# Designing a minibinder against RusA

The binder covers a patch of endodeoxyribonuclease RusA made up of an exposed strand, the loop leading into it and a neighbouring helix. The binder's fourth strand pairs with the target strand, a short binder loop follows the target loop, and the binder's second helix lies against the target helix.

Target sequence: MISLTIHMVLFSKARPRVTSRGTFMPKDYQDKRKEMLRQIKEQYQGEPLEGPIRLELDVYGEGRADADNIIGAFMDTANKVLWVDDRVSIIPEIQVRWKKAARGSSRWEVRIYPLNCEQEPLF

Starting binder, 86 residues: QPAYDDDDDAFVIYVRLNDKPRAVKFDEKELKEALGYDDDAPVSFYVEFDDDGDLTLRFSGTGGGSTAEAVMRLFRLIMRFIRRNR

Computed backbone of the complex, before any changes:
Amino acid sequence: MISLTIHMVLFSKARPRVTSRGTFMPKDYQDKRKEMLRQIKEQYQGEPLEGPIRLELDVYGEGRADADNIIGAFMDTANKVLWVDDRVSIIPEIQVRWKKAARGSSRWEVRIYPLNCEQEPLF
Amino acid sequence: QPAYDDDDDAFVIYVRLNDKPRAVKFDEKELKEALGYDDDAPVSFYVEFDDDGDLTLRFSGTGGGSTAEAVMRLFRLIMRFIRRNR
């Protein structure tokens, strides 16, 4: 089991900007992803999990506005860091809980479980 | 209490609106098509929502698609249902 907590003001997955030079994510979203990634790597130094895994995600915030994109921001950042790829075959089971909390308590709480005990633990 | 139904033919969502629980069933084929799951794959869904702002989504299934996209699309469908039935 992997267990970690990301203490940040919640942020949403941004839409890519399409320009003549290519597709880019907004800078402020990139900066927030870098901070989230820093917190993930502080708590997990292993290789991305090859699966199958169960992901349990508890999100604490003041309201559920934009909650799908707040969940998406975490999964976008964790991809290829906590798990090897964002595929149903790798993450076939997921539980997401959205919990009301005061602004200063906003966070993502993450738990990841191997679904097949025949795989060696990566920790 | 919420039913966690592994049966292929029924998905039950428990939603609490104004302190009243509601059970909503979704057509499995339509939901799989909307989320991009394989037509013949076994799937399980569980949703609980209460007025205090707590929302629980749990699902499992198989397919070639993105898990993140499935979660986000399922969340949008559930939120649309909640808004429509308030």

All structures and binding outcomes here are predicted, not measured. Every swap is in the binder, and each trial is compared with the reference, the best design so far.

## The paired strand and its neighbours

Trial 1 swaps G to A at position 61 and M to A at position 79. The glycine forms a backbone hydrogen bond with target P92, and the methionine grazes target R64. The swaps leave the binder's predicted hold as it was. A61 keeps the bond, while A79 makes no steady contact, so that methionine appears dispensable.

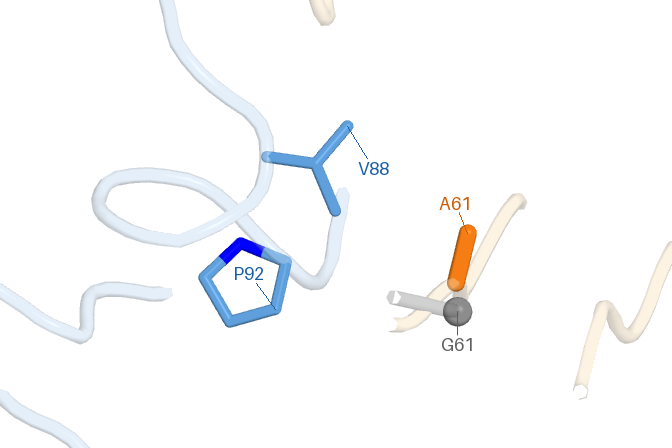
G to A at position 61 near target V88 and P92, with the old side chain gray, the new one orange and target residues blue. These views use one predicted model apiece and draw its polar contacts as dashes; a bond that most other predictions lack is treated as absent in the text.

Trial 2 swaps Y to Q at position 37, F to L at 49, R to I at 58 and S to N at 60. The old residues touch target V88, R64, Q95 and E93 respectively, the arginine also through a hydrogen bond. When these swaps are introduced, predicted binding holds steady. I58 still rests on Q95 without the bond, and the other contacts become faint, suggesting that these side chains contribute little here.

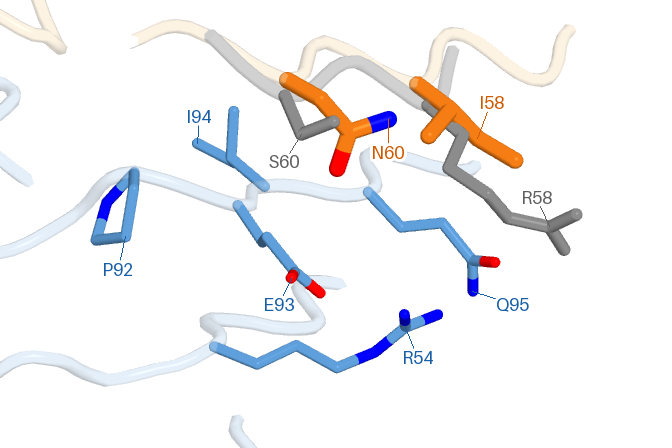
R to I at position 58 and S to N at 60, near target P92, E93 and Q95.

Trial 3 swaps L to G at position 55, T to S at 56 and L to A at 57. The leucines' backbones pair with target W98 and V96, L55 also touches target R64, and the threonine lies against target Q95 and R97. The prediction is much weaker binding, with no reliable placement of the binder. Smaller side chains, especially glycine, probably destabilize the strand that presents those backbone groups.

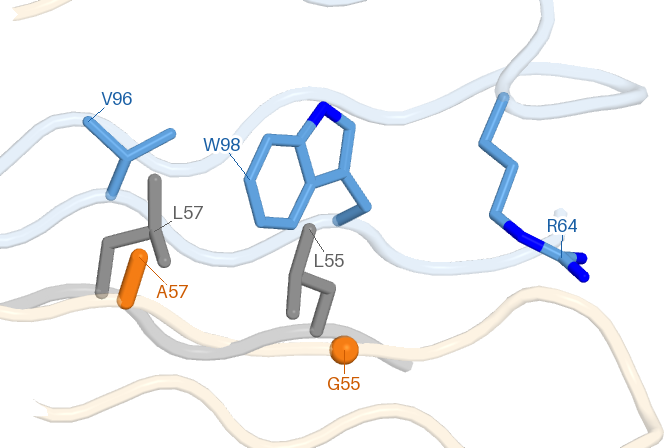
L to G at position 55 and L to A at 57, near target R64, V96 and W98.

Trial 4 swaps F to W at position 49, T to E at 56, G to I at 61 and S to Y at 66. The old residues meet target R64, Q95 and R97, P92, and D86 respectively. If these swaps are applied, binding is expected to fall sharply. No trustworthy complex emerges. Every replacement is larger, so crowding is plausible, but no single swap can be blamed.

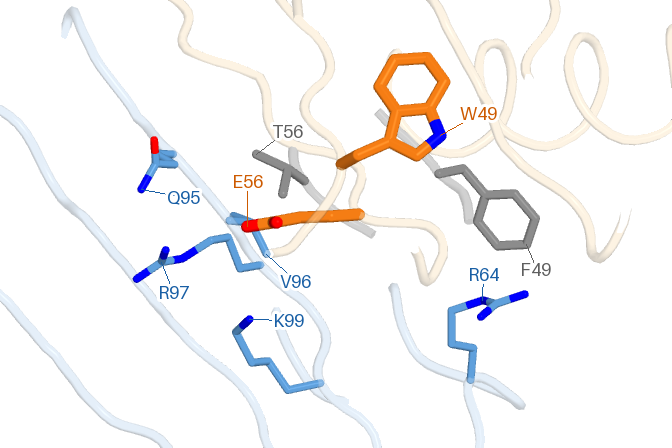
T to E at position 56 and F to W at 49, laid onto the reference pose near target R64, Q95 and R97.

Trial 5 swaps F to V at position 49 and R to A at 58, residues that touch target R64 and Q95. With these swaps, predicted affinity stays put. V49 loses its contact and A58 only rests on Q95, again suggesting that this reference needs neither the ring nor the arginine's hydrogen bond.

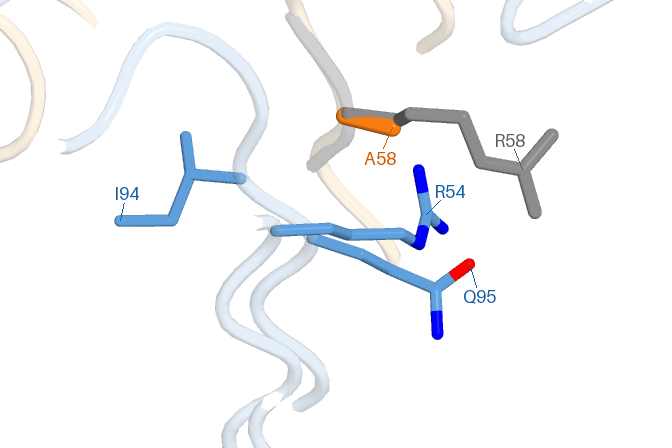
R to A at position 58 near target I94 and Q95.

## The helix face and the loop before it

Trial 6 swaps R to H at position 58, opposite target Q95, and V to L at 71, where the binder helix meets target I94. The pair leaves the predicted hold far looser, and the binder's position is uncertain. Since position 58 tolerates isoleucine and alanine, a poor fit of the longer L71 is the likelier cause, although histidine is not cleared.

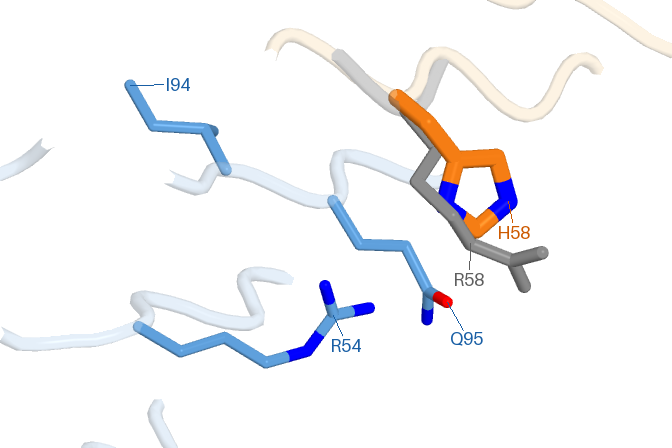
R to H at position 58 near target I94 and Q95.

Trial 7 swaps F to M at position 45 and A to G at 68. The phenylalanine has no steady target contact; the alanine touches target M75 and bonds through its backbone to target D86. When both are introduced, predicted binding improves, and this design becomes the reference. M45 grazes target F123, and G68 only brushes its partners. Binder T67 gains a backbone bond to D86 while losing its bond to target I91, and binder E69 forms a salt bridge with target K13. The helix may settle differently, but neither swap is tested alone.

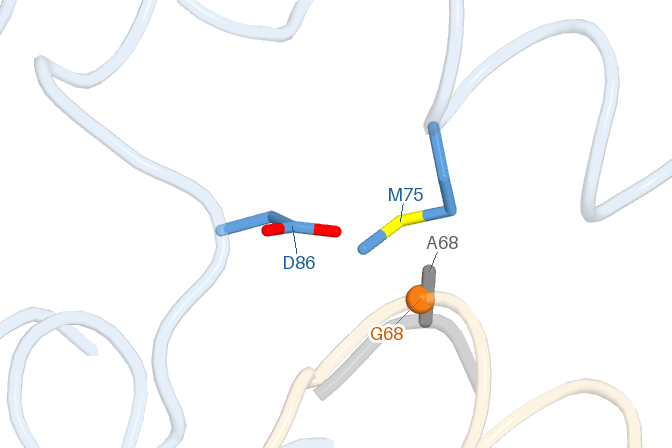
A to G at position 68 near target M75 and D86.

Trial 8 swaps G to I at position 61, E to P at 69 and F to Y at 75. These residues supply the bond to target P92, the bridge to target K13, and packing against target A67, D68 and I71. The computed result is far weaker binding, without a dependable pose. Proline may distort the helix, the tyrosine hydroxyl may fit poorly, and I61 also appears in the heavy loss of trial 4.

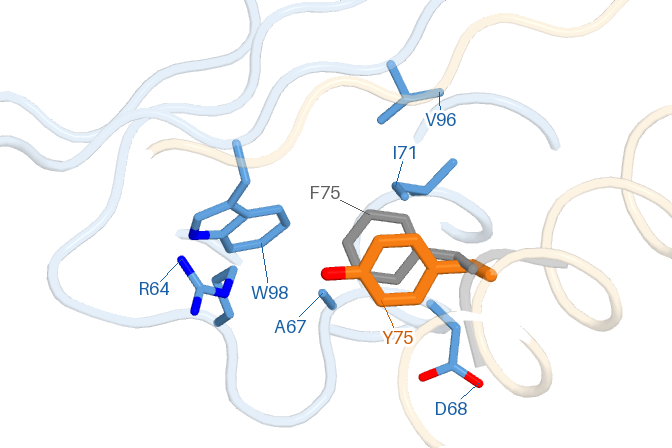
F to Y at position 75 near target A67, D68 and I71.

Trial 9 swaps L to M at position 55, T to A at 67 and G to K at 68. The leucine pairs with target W98. The threonine touches target M75, I91 and I94 and bonds to the loop from D86 to V88, while the glycine brushes M75 and D86. If these swaps are applied, predicted binding goes up, and all three are carried forward. M55 keeps the pairing, and A67 nestles against target V88 and I91. K68 lies along target G72 and M75 and forms a salt bridge with target D76. This bridge plausibly helps, despite the nearby positive charge of target K13 and the loss of its bridge to binder E69.

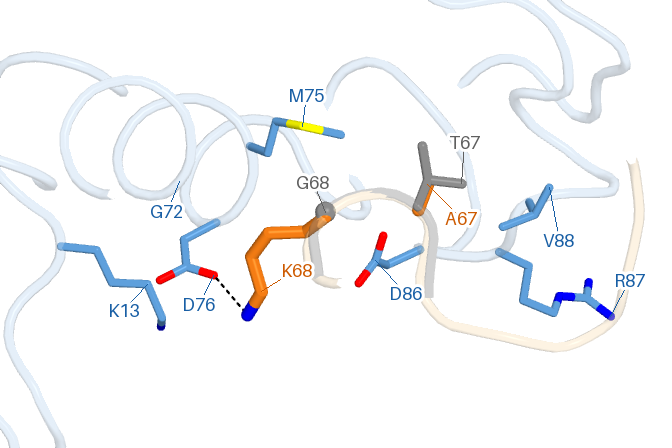
T to A at position 67 and G to K at 68, near target K13, M75, D76, D86 and V88.

Trial 10 swaps G to A at position 65 and F to A at 75. The glycine bonds to the backbone of target V88, and the ring covers target A67 and D68. In this case affinity is predicted to decrease. A65 keeps its bond, but A75 reaches only D68, and binder G63 loses a backbone bond to target S89. Either reduced packing or a disturbed loop could be responsible.

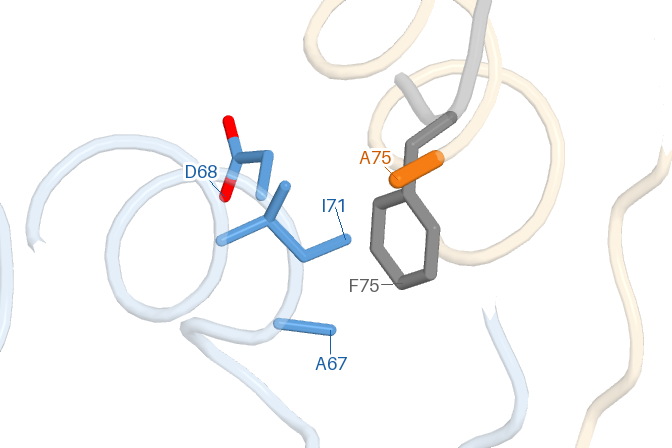
F to A at position 75 near target A67, D68 and I71.

Trial 11 swaps S to V at position 60, G to F at 61, K to I at 68 and R to G at 76. The first two meet target E93 and P92, and the others form salt bridges with target D76 and D68. The swaps leave the modelled hold much looser. V60, F61 and I68 all pack against the target, but both bridges vanish. Added nonpolar contact apparently cannot replace charge pairing, though the bulk of F61 may also hurt.

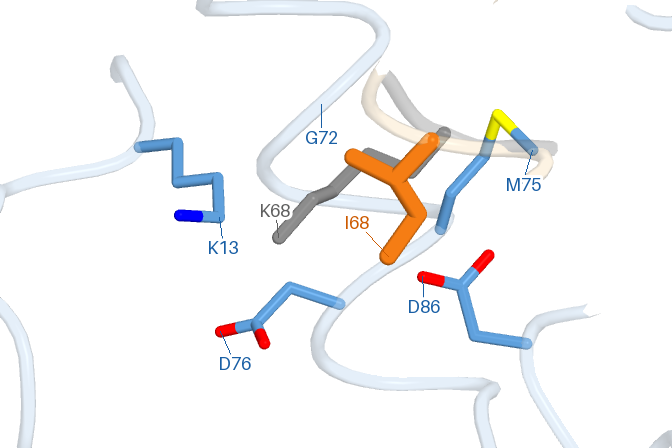
K to I at position 68 near target K13, M75, D76 and D86.

Trial 12 swaps R to A at position 58, which touches target Q95 and F123, and F to A at 75, over target A67 and D68. When these are introduced, predicted binding declines. A58 retains only packing on Q95, and A75 again loses target A67. Given trials 5 and 10, the missing ring is the more likely cause.

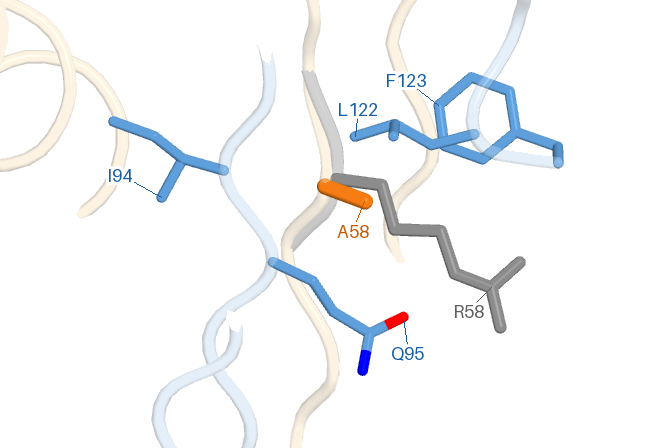
R to A at position 58 near target Q95, L122 and F123.

## The strand's end and the target's tail

Trial 13 swaps Y to F at position 4, which has no steady target contact, and S to R at 60, against target E93. Predicted binding is essentially unchanged. F4 reaches target F123, and R60 lies on E93 without forming a salt bridge. Binder F59 shifts from target I94 to V88, so gains and losses may cancel.

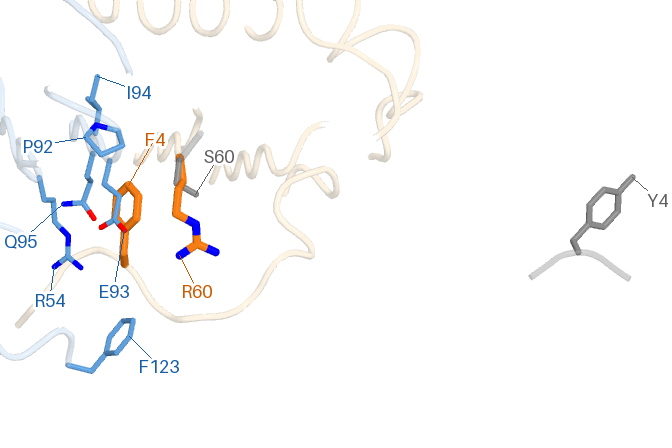
S to R at position 60 and Y to F at 4, near target E93 and F123.

Trial 14 swaps S to R at position 60 and G to A at 61, opposite target E93 and P92. If both are applied, binding is expected to stay flat. R60 extends to target F123 and A61 keeps its backbone bond, while binder F59 again leaves target I94. As in trial 1, there seems to be room for a methyl group at position 61.

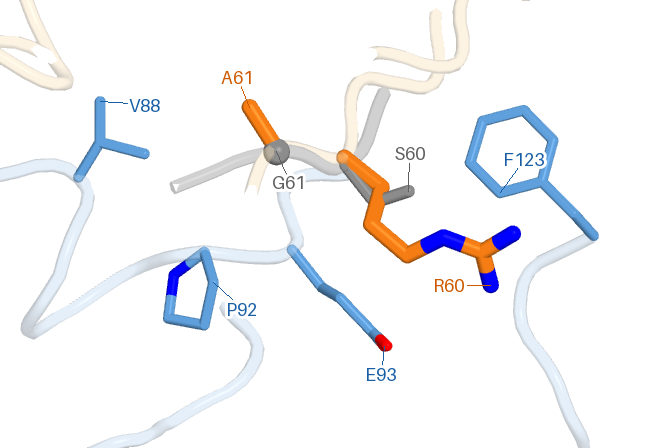
S to R at position 60 and G to A at 61, near target P92, E93 and F123.

Trial 15 swaps S to R at position 60, beside target E93, and G to D at 64, which grazes target R87. With this pair, predicted affinity stays put. R60 touches E93 and target F123, but D64 only brushes R87 and target S89, so the opposite charges apparently gain little. Binder F59 once more loses target I94.

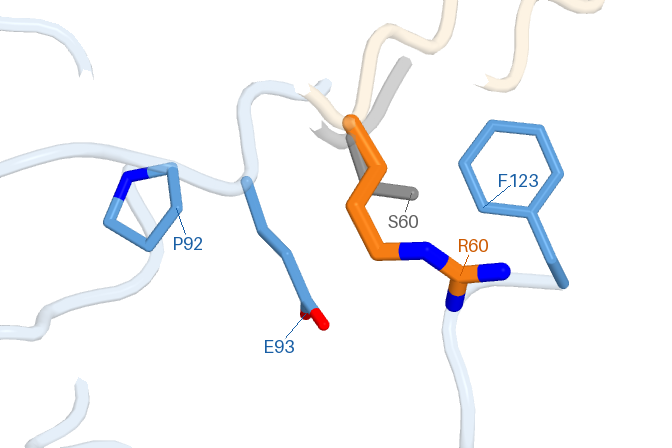
S to R at position 60 near target P92, E93 and F123.

Trial 16 swaps D to E at position 5, V to A at 47, F to L at 59 and S to R at 60. The first two make no steady target contact, the phenylalanine pairs with and rests on target I94, and the serine touches target E93. The swaps leave the predicted hold tighter, and all four enter the reference. E5 and A47 remain off the interface, while R60 spans E93 and target F123. L59 keeps the I94 packing that F59 loses in the other R60 designs. Leucine may therefore fit better, though effects of the other swaps cannot be excluded.

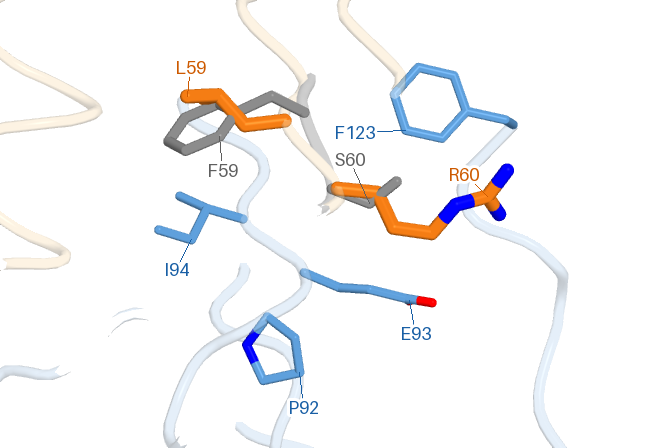
F to L at position 59 and S to R at 60, near target E93, I94 and F123.

Trial 17 swaps G to Y at position 36, S to V at 44, R to I at 58 and S to H at 66. The glycine grazes target V88, and S44 touches target F123. The arginine now spans target Q95, L122 and F123, and S66 bonds to target D86. When these swaps are introduced, predicted binding drops steeply. Y36 and V44 make no steady contact, I58 keeps only Q95, and H66 bonds to the backbone of D86. Isoleucine at 58 is tolerated in trial 2, so the cause may be the arginine's newer contacts with the tail, or the bulk added at 36 or 66.

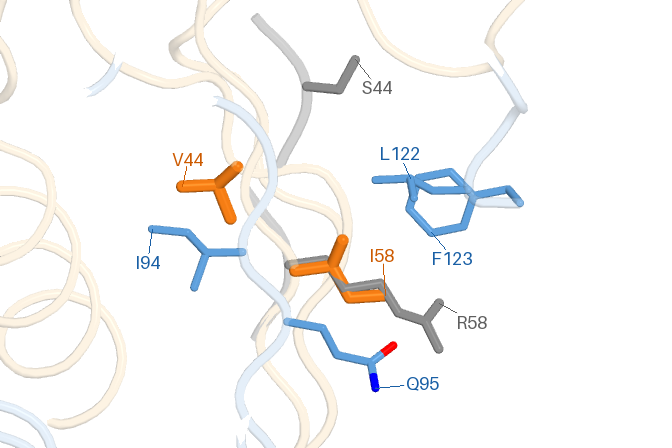
R to I at position 58 and S to V at 44, near target Q95, L122 and F123.

Trial 18 swaps L to F at position 35, Y to F at 46, D to G at 52 and L to G at 59. The first three graze target V88, F123 and K100 respectively, and L59 rests on target I94. The prediction is much weaker binding. F35 loses contact, G52 still grazes K100, F46 packs against F123, and binder R60 gains a salt bridge with target E93. G59 keeps its backbone bond but has no side chain to cover I94, which probably costs both packing and strand stability.

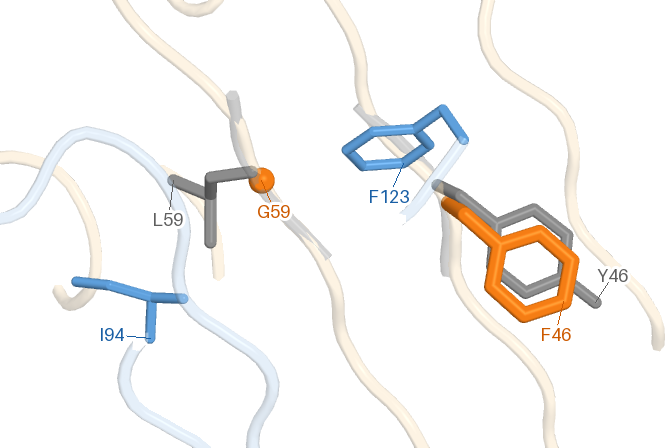
L to G at position 59 and Y to F at 46, near target I94 and F123.

## What the target wants

The best design comes from trial 16 and carries the swaps of trials 7, 9 and 16. It is predicted to bind far better than the start, with a confidently modelled interface.

Final binder: QPAYEDDDDAFVIYVRLNDKPRAVKFDEKELKEALGYDDDAPVSMYAEFDDDGDMTLRLRGTGGGSAKEAVMRLFRLIMRFIRRNR

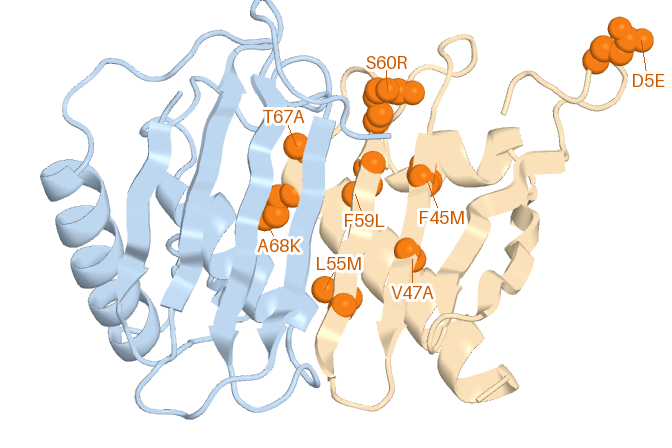
The final complex, with the target pale blue, the binder pale orange and side chains that differ from the start as orange spheres.

The predictions favor a binder strand whose positions 55, 57 and 59 pair with target W98, V96 and I94 and carry substantial nonpolar side chains, such as methionine and leucine. Arginines at binder positions 58 and 60 reach the target's tail, although both positions accept other residues in earlier references. In the binder loop, they favor glycine or alanine at 61, glycines at 63 and 65, and serine at 66 beside target D86.

On the binder helix, the favored pattern is alanine at 67, valine at 71 against target I94, phenylalanine at 75 against target A67 and D68, and positive residues at 68 and 76 facing target D76 and D68. Because the swaps come in groups, these preferences remain inferences. The predictions argue against glycine at 55 or 59, bulky residues at 61 or 66, removing the ring at 75, and giving up the helix's salt bridges.